The target was a DUF982 domain-containing protein from the Rhizobium/Agrobacterium group.

Target sequence: MPSTTRWMPPVKIGNASIIGPLEAHHFMMKRWPHVKGAKFALAHMAILAALDGRQTSQEARASFDRAVKEACLN

Starting nanobody, numbered sequentially along the chain: QVQLVETGGGLVQPGGSLKLSCAASGSISSGLYTGWYRQAPGKQRELVATMMGGGITASEDSVKGRFTISRDNAKNTVYLQMNSLKPEDTAVYYCNAIFMRGGWRQYWGQGTQVTVSS

Co-folded model of the target and the binder:
């Protein structure tokens, strides 16, 4: 399942290491700052698509990395 | 179960405008995302614009500044205002909604054709 695919390398957010789309989804739902930008929405859509097998895990990683930069979490 | 029905597609000249509507049979205000995708012949379905439940919107760069997504919660309808249309906007446009209820669930409309041609 796409939910077990690991990102190489993980995306670093402070001390956290986000290792794949499922972990990214949970981080976005529970630990993201209250103010969200457009890249957050695009990344979340890509992550959910990857978890459904409609986009690659690497496409989701790229989009997630852009959202992390937008939010200054890197 | 949510059903989505798109209307408002058609033939329009370059530079013209269209407003697409997506009427939902269930509440979309509780949705995580509502939005629009498009698919040209021989191409992958691509995101055009989406709206979070809280009202934050995002769109692909190719339509930024030309297309605007909006929502009317009382009518349970999401809209795509398309301005300055170009031939490369020709595609079938699909409405999409994503909900988080014990997991994520996705719903798609049947699509509406938009053709931009002289």
């Amino acid at each position: 399942m796409p939910s077990t695919t690991r990102w190489m390398p993980p995306v670093k957010i402070g001390n956290a290491s986000i290792i794949g789309p499922l972990e990214a989804h949970h981080f976005m739902m529970k630990r993201w700052p209250h103010v969200k930008g457009a890249k957050f929405a695009l990344a979340h859509m890509a992550i959910l698509a990857a978890l459904d097998g409609r986009q690659t895990s690497q496409e989701a990683r790229a989009s997630f990395d852009r959202a992390v930069k937008e939010a200054c979490l890197n | 179960q949510v059903q989505l029905v798109e209307t408002g597609g058609g033939l329009v000249q370059p530079g013209g405008s269209l407003k697409l509507s997506c009427a939902a049979s269930g509440s979309i205000s509780s949705g995580l995302y509502t939005g629009w995708y498009r698919q040209a012949p021989g191409k992958q379905r691509e995101l055009v614009a989406t709206m979070m439940g809280g009202g934050i919107t995002a769109s692909e760069d190719s339509v930024k500044g030309r297309f605007t997504i909006s929502r009317d919660n009382a009518k349970n309808t999401v809209y795509l205002q398309m301005n300055s249309l170009k031939p490369e906007d020709t595609a079938v446009y699909y409405c999409n909604a994503i909900f988080m209820r014990g997991g994520w669930r996705q719903y798609w409309g049947q699509g509406t054709q938009v053709t931009v041609s002289s």

All structures and binding outcomes were computed, and none came from a measurement.

## Step 1: L32D/S59R

The replacements L32D in CDR1 and S59R in CDR2 greatly increased predicted affinity over the starting design, and both were carried forward. Binder L32 had grazed target H44, whereas D32 made no stable contact, and R59 only brushed target L42, as the serine had. Elsewhere, binder M52 exchanged target A41 for K36, and binder I56 and M100 gained packing against target G37 and H44, respectively. These adjustments may have contributed, but neither replacement could be credited alone.

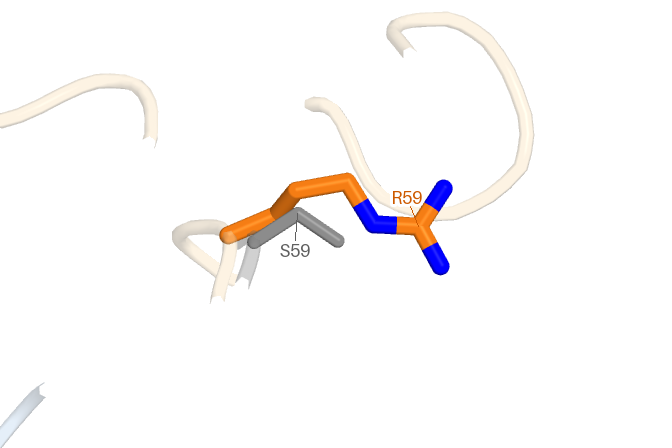
S59R, with no target residue near enough to draw; close-ups show the old side chain in gray, the new one in orange and target residues in blue. Each close-up shows one of several predicted models, with close polar atoms joined by dashes; a bond that most other predictions lack is treated as absent in the text.

## Step 2: T57W

Predicted affinity decreased sharply with T57W in CDR2, which was discarded. The threonine had lightly touched target A38, while the tryptophan found no lasting partner. The binder shifted, separating its L47, M52 and A58 from target M45, K36 and A38, respectively. The bulky ring may have been hard to accommodate in the earlier pose.

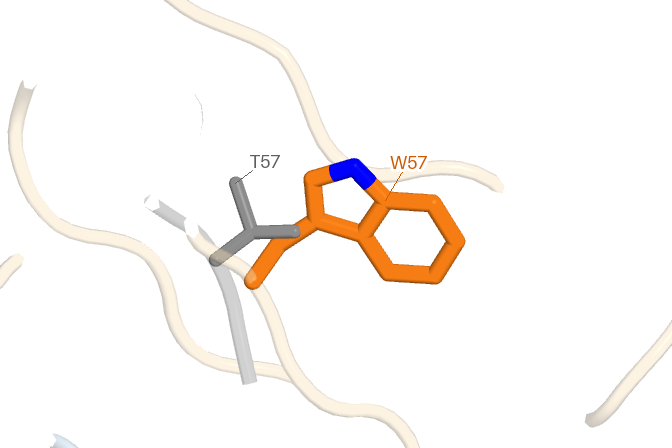
T57W, with no target residue within drawing range.

## Step 3: G54S

G54S in CDR2 increased predicted affinity and became part of the best design so far. Neither residue held a contact with the target, and binder M52 lost its packing on target K36, so the contacts did not explain the gain. Serine is less flexible than glycine and may have steadied the loop.

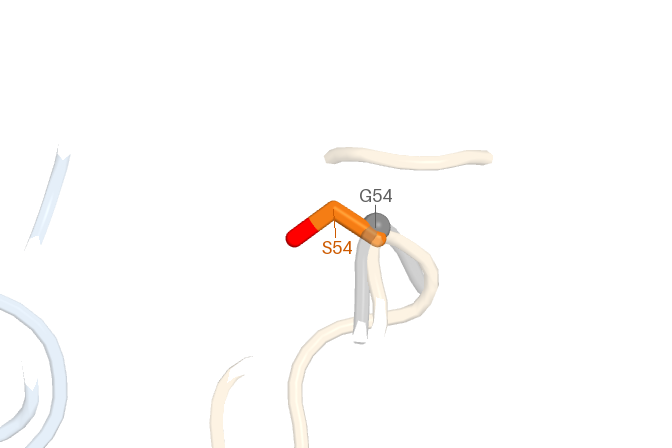
G54S, with no target residue close enough to show.

## Step 4: R59K

Predicted affinity was essentially unchanged by R59K, so arginine stayed. Both positively charged side chains only skimmed target L42, consistent with a peripheral CDR2 position that did not distinguish between them.

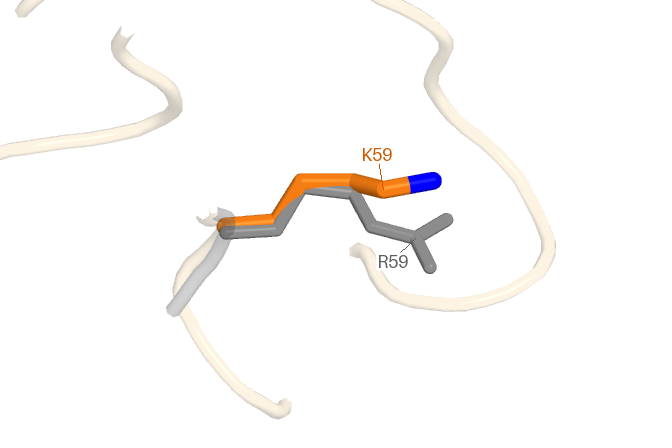
R59K, with no target residue near enough to appear.

## Step 5: M100I

M100I in CDR3 decreased predicted affinity and was not kept. Methionine had rested against target M29, H44 and L48. Isoleucine kept M29 and added target H25 but lost the other two, while binder M52 gained target K36 and A41. The shorter, branched side chain probably could not span the same helical surface as the flexible methionine.

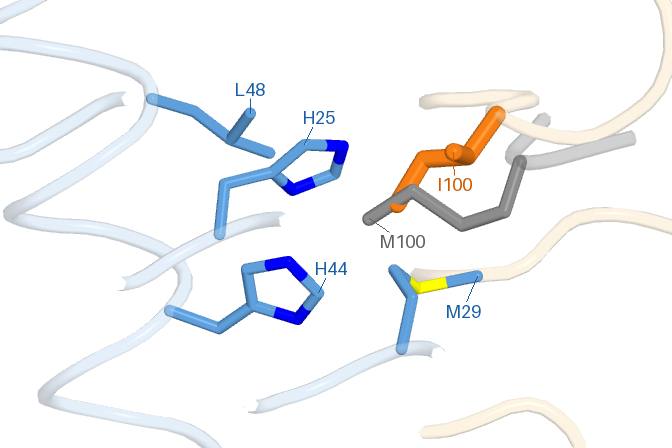
M100I with target H25, M29, H44 and L48.

## Step 6: Y33W/M100D

Y33W/M100D produced a large decrease in predicted affinity and was dropped. In the best design so far, Y33 in CDR1 packed against target A41, H44 and M45 and formed a hydrogen bond to H44, while binder M100 lay on target M29, H44 and L48. The variant could not be placed reliably on the target. A larger ring, a charge on a mostly nonpolar patch, or both could have been responsible.

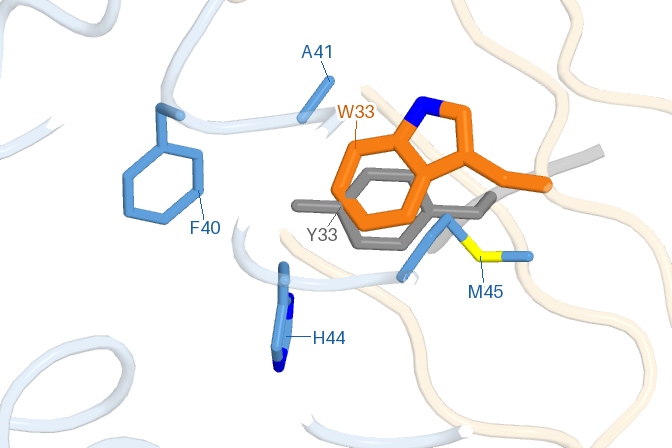
Y33W with target F40, A41, H44 and M45.

## Step 7: Y33A

With Y33A, predicted affinity decreased steeply, and tyrosine was retained. No dependable binding pose emerged. Alanine lacks both the ring that covered target A41, H44 and M45 and the hydroxyl available to bond with H44, suggesting that these interactions helped anchor the binder.

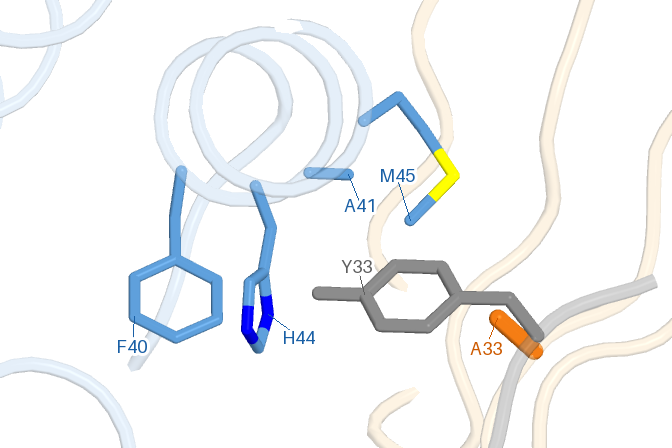
Y33A, with the variant laid onto the earlier design's pose, beside target F40, A41, H44 and M45.

## Step 8: Y33F/M52V

The pair Y33F/M52V greatly decreased predicted affinity and was rejected. The pose was too uncertain to assign new contacts. Phenylalanine kept the ring at binder position 33 but removed its hydroxyl, and valine shortened the CDR2 side chain that had leaned on target F40. This step did not separate the two effects.

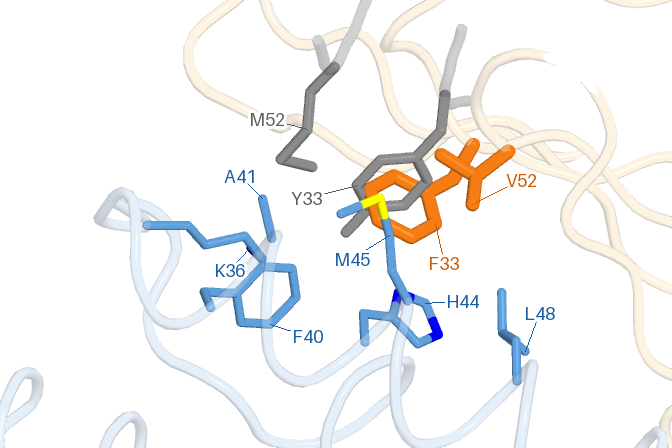
Y33F/M52V with target K36, F40, A41, H44, M45 and L48.

## Step 9: A58S/M100Q

Predicted affinity decreased with A58S/M100Q, and neither replacement was adopted. The binder took up a different pose. Its CDR2 residue 58 left target A38 and L42 for M29, while its residue 100 gave up target M29, H44 and L48 for a glancing contact with R54. Both replacements added polarity at largely nonpolar contacts, so either may have disfavored the earlier arrangement.

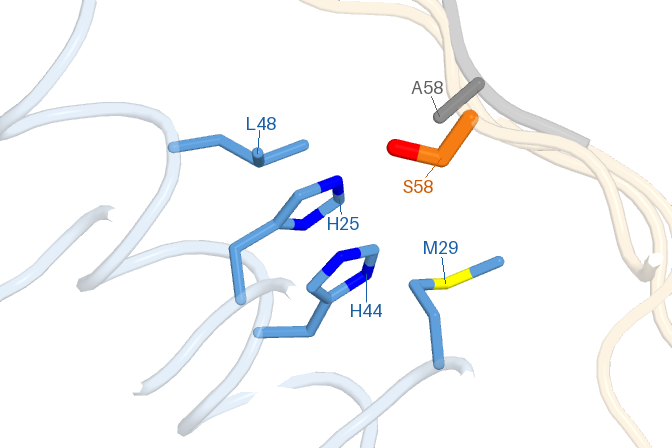
A58S, with the old binder laid onto the new pose, beside target H25, M29, H44 and L48.

## Step 10: Y33N

A large decrease in predicted affinity followed Y33N, leaving the best design so far unchanged. The variant had no trustworthy pose. Asparagine can form hydrogen bonds, but it probably lacked the reach and flat surface with which tyrosine engaged target A41, H44 and M45.

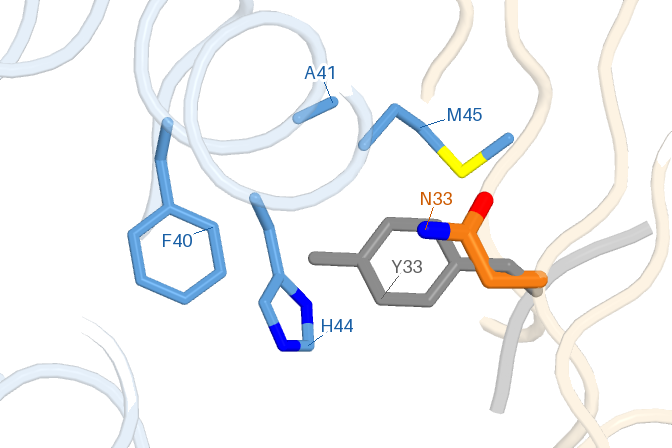
Y33N with target F40, A41, H44 and M45.

## Step 11: M52L/R59V

M52L/R59V left predicted affinity about level and was not carried forward. Binder L52 preserved the packing against target F40 and added K36, and V59 grazed target L42 as arginine had. Binder T50 gained target A41, while binder W104 lost target L22. Leucine appeared to be an adequate hydrophobic substitute at position 52, and a positive charge at 59 seemed dispensable in this pairing.

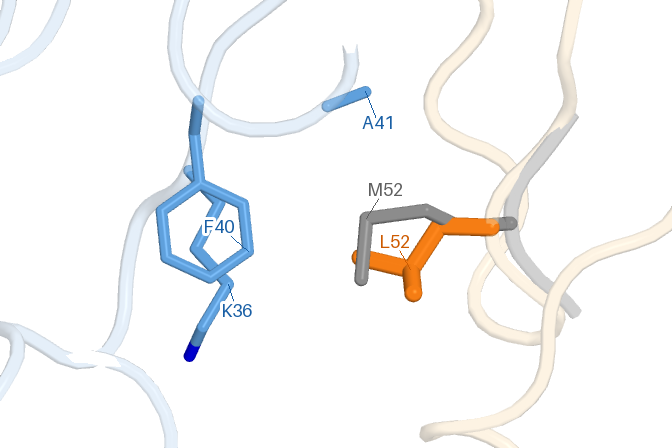
M52L with target K36, F40 and A41.

## Step 12: Y33W

On its own, Y33W sharply decreased predicted affinity and was set aside. The tyrosine's contacts with target A41, H44 and M45 gave way to an uncertain pose. Aromatic character was thus not enough, perhaps because the indole was too wide or its hydrogen-bond donor was misplaced. This replacement could have accounted for the loss in step 6, leaving the effect of M100D unknown.

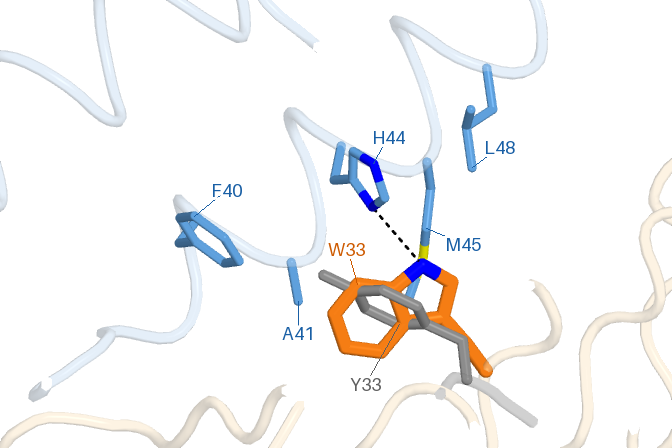
Y33W with target F40, A41, H44, M45 and L48.

## Step 13: Y33L/T57V

Predicted affinity decreased greatly with Y33L/T57V, which was discarded. No reliable complex was obtained. Leucine removed the ring and the hydrogen bond to target H44, whereas valine replaced a similarly sized threonine that had only brushed target A38. Y33L was the likelier cause, although the pair did not establish this.

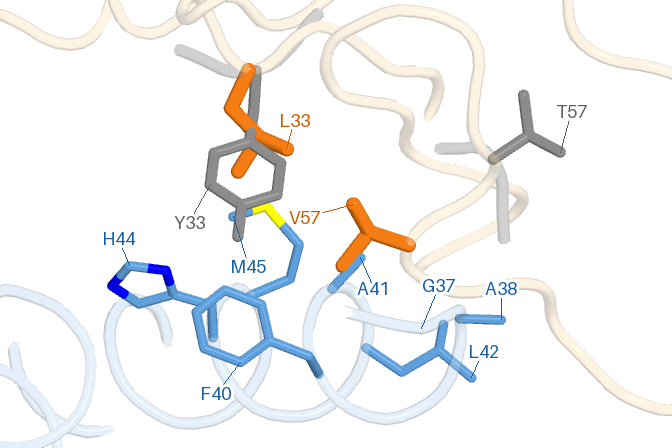
Y33L/T57V, with the variant laid onto the earlier design's pose, beside target G37, A38, F40, A41, L42, H44 and M45.

## Step 14: Y33F/I56V

Y33F/I56V caused a steep decrease in predicted affinity and was not retained. Binder F33 still sat against target A41, H44 and M45 but made no hydrogen bond to H44, and V56 in CDR2 kept the isoleucine's contact with target G37. Binder Y37 gained target M45, and binder W104 lost target L22. With packing preserved at both edited positions, the missing hydrogen bond was a plausible explanation.

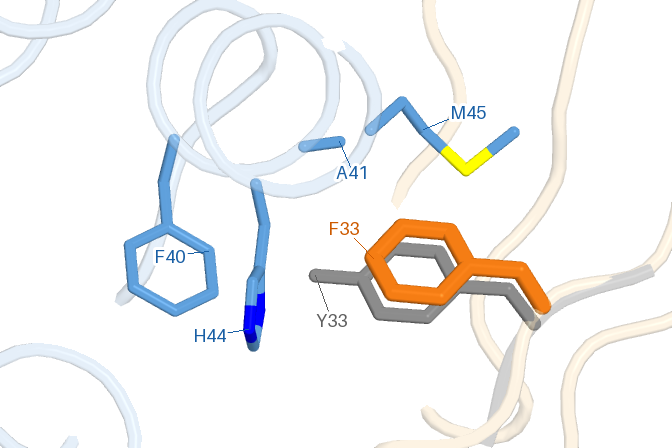
Y33F with target F40, A41, H44 and M45.

## Step 15: Y33F/I56W

Y33F/I56W strongly decreased predicted affinity and was dropped. The binder's placement was too doubtful for its contacts to be read. Besides removing the tyrosine's bond to target H44, the pair put a bulky ring where binder I56 had met target G37, and either change may have mattered.

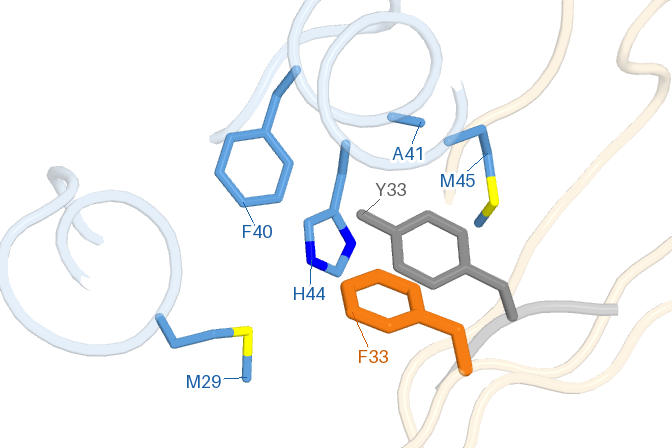
Y33F with target M29, F40, A41, H44 and M45.

## Step 16: G31A

Predicted affinity increased with G31A in CDR1, which joined the best design so far. Neither glycine nor alanine contacted the target consistently. Binder M52 gained packing on target K36 and A41, and binder W104 lost target L22, but both changes had also appeared in variants that fared worse. The benefit may instead have come from stiffening the loop that carries binder Y33.

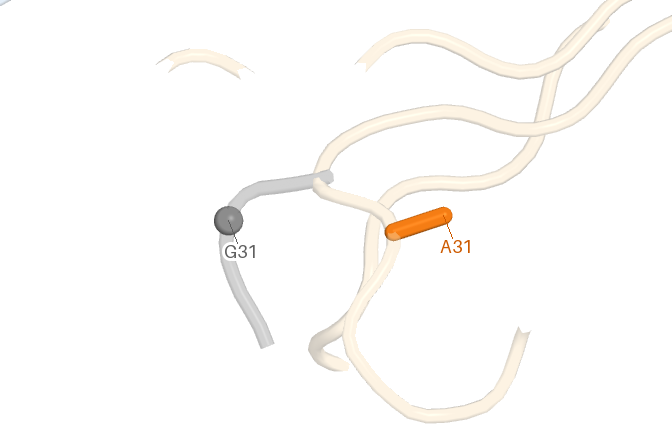
G31A, with the old binder laid onto the new pose and no target residue near enough to draw.

## Step 17: Y33L

Y33L alone led to a large decrease in predicted affinity and was rejected. The variant yielded no credible pose. A hydrophobic side chain without a ring or hydroxyl apparently could not replace tyrosine against target A41, H44 and M45, supporting the interpretation of step 13.

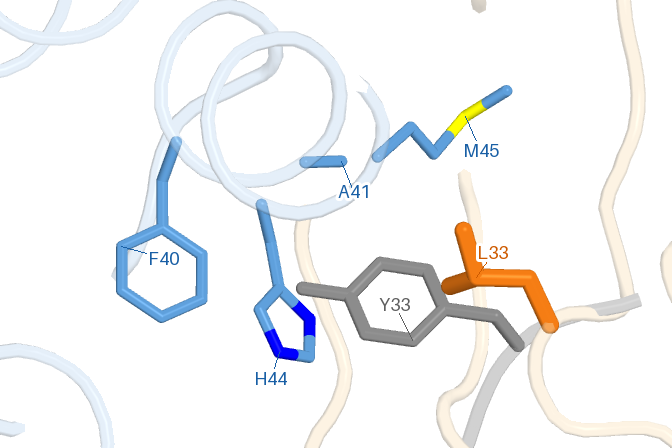
Y33L with target F40, A41, H44 and M45.

## Step 18: I56V

Predicted affinity held roughly steady with I56V, and isoleucine was kept. Both side chains packed against target G37, so the extra carbon seemed to add little. This pointed to Y33F, and hence the missing hydroxyl, as the main source of the decrease in step 14.

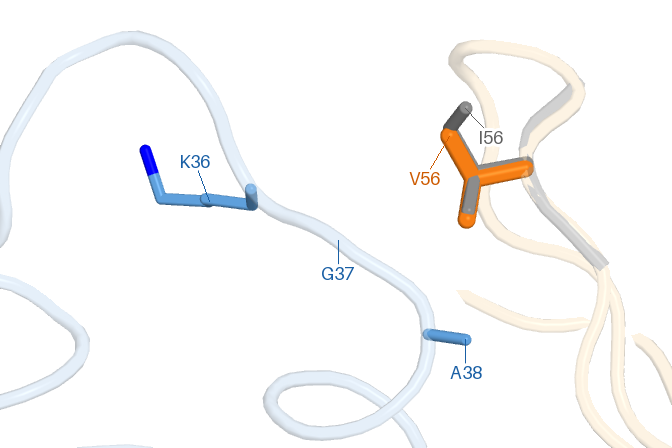
I56V with target K36, G37 and A38.

## Final design and target preferences

The best design overall carried G31A/L32D/G54S/S59R. It had a confidently modelled interface and much higher predicted affinity than the starting nanobody.

Final sequence: QVQLVETGGGLVQPGGSLKLSCAASGSISSADYTGWYRQAPGKQRELVATMMGSGITAREDSVKGRFTISRDNAKNTVYLQMNSLKPEDTAVYYCNAIFMRGGWRQYWGQGTQVTVSS

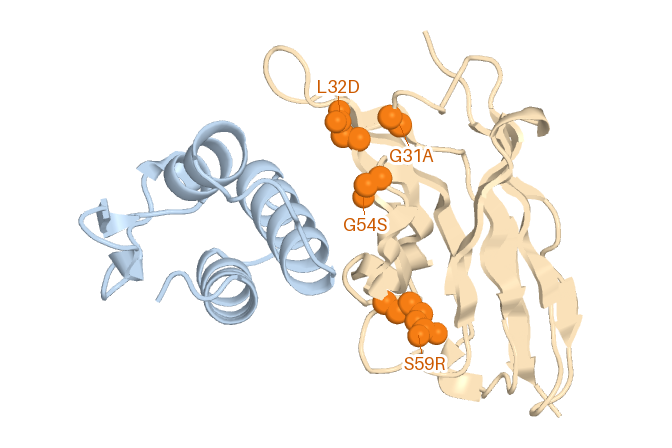
The final complex, with the target in pale blue, the binder in pale orange and side chains that differ from the start as orange spheres.

The predictions favored a binder that covered the target's largely nonpolar helical surface around A41, M45 and L48 while forming a hydrogen bond to target H44. Tyrosine at binder position 33 supplied both packing and that bond, and every variant with alanine, asparagine, leucine, phenylalanine or tryptophan there had far lower predicted affinity. At binder position 100, the long, flexible methionine that reached target M29, H44 and L48 was preferred to isoleucine.

In CDR2, hydrophobic M52, I56 and A58 covered the target from K36 to L42, with leucine tolerated at 52 alongside R59V, and valine at 56. Binder L47, T50 and I98 met target M45, and binder W104 lay against target H25, L48 and L51. Binder Q106 and Q44 formed hydrogen bonds to target D52 and the backbone of R54, respectively. These framework and CDR3 positions were not varied, so their preferences remained untested.

Overall, the predictions favored preserving binder Y33 and M100, avoiding tryptophan at 57, and avoiding polar residues at 58 and 100 together. The gains came from loop positions with little or no target contact, including the exchange of glycine for a small side chain at 31 and 54.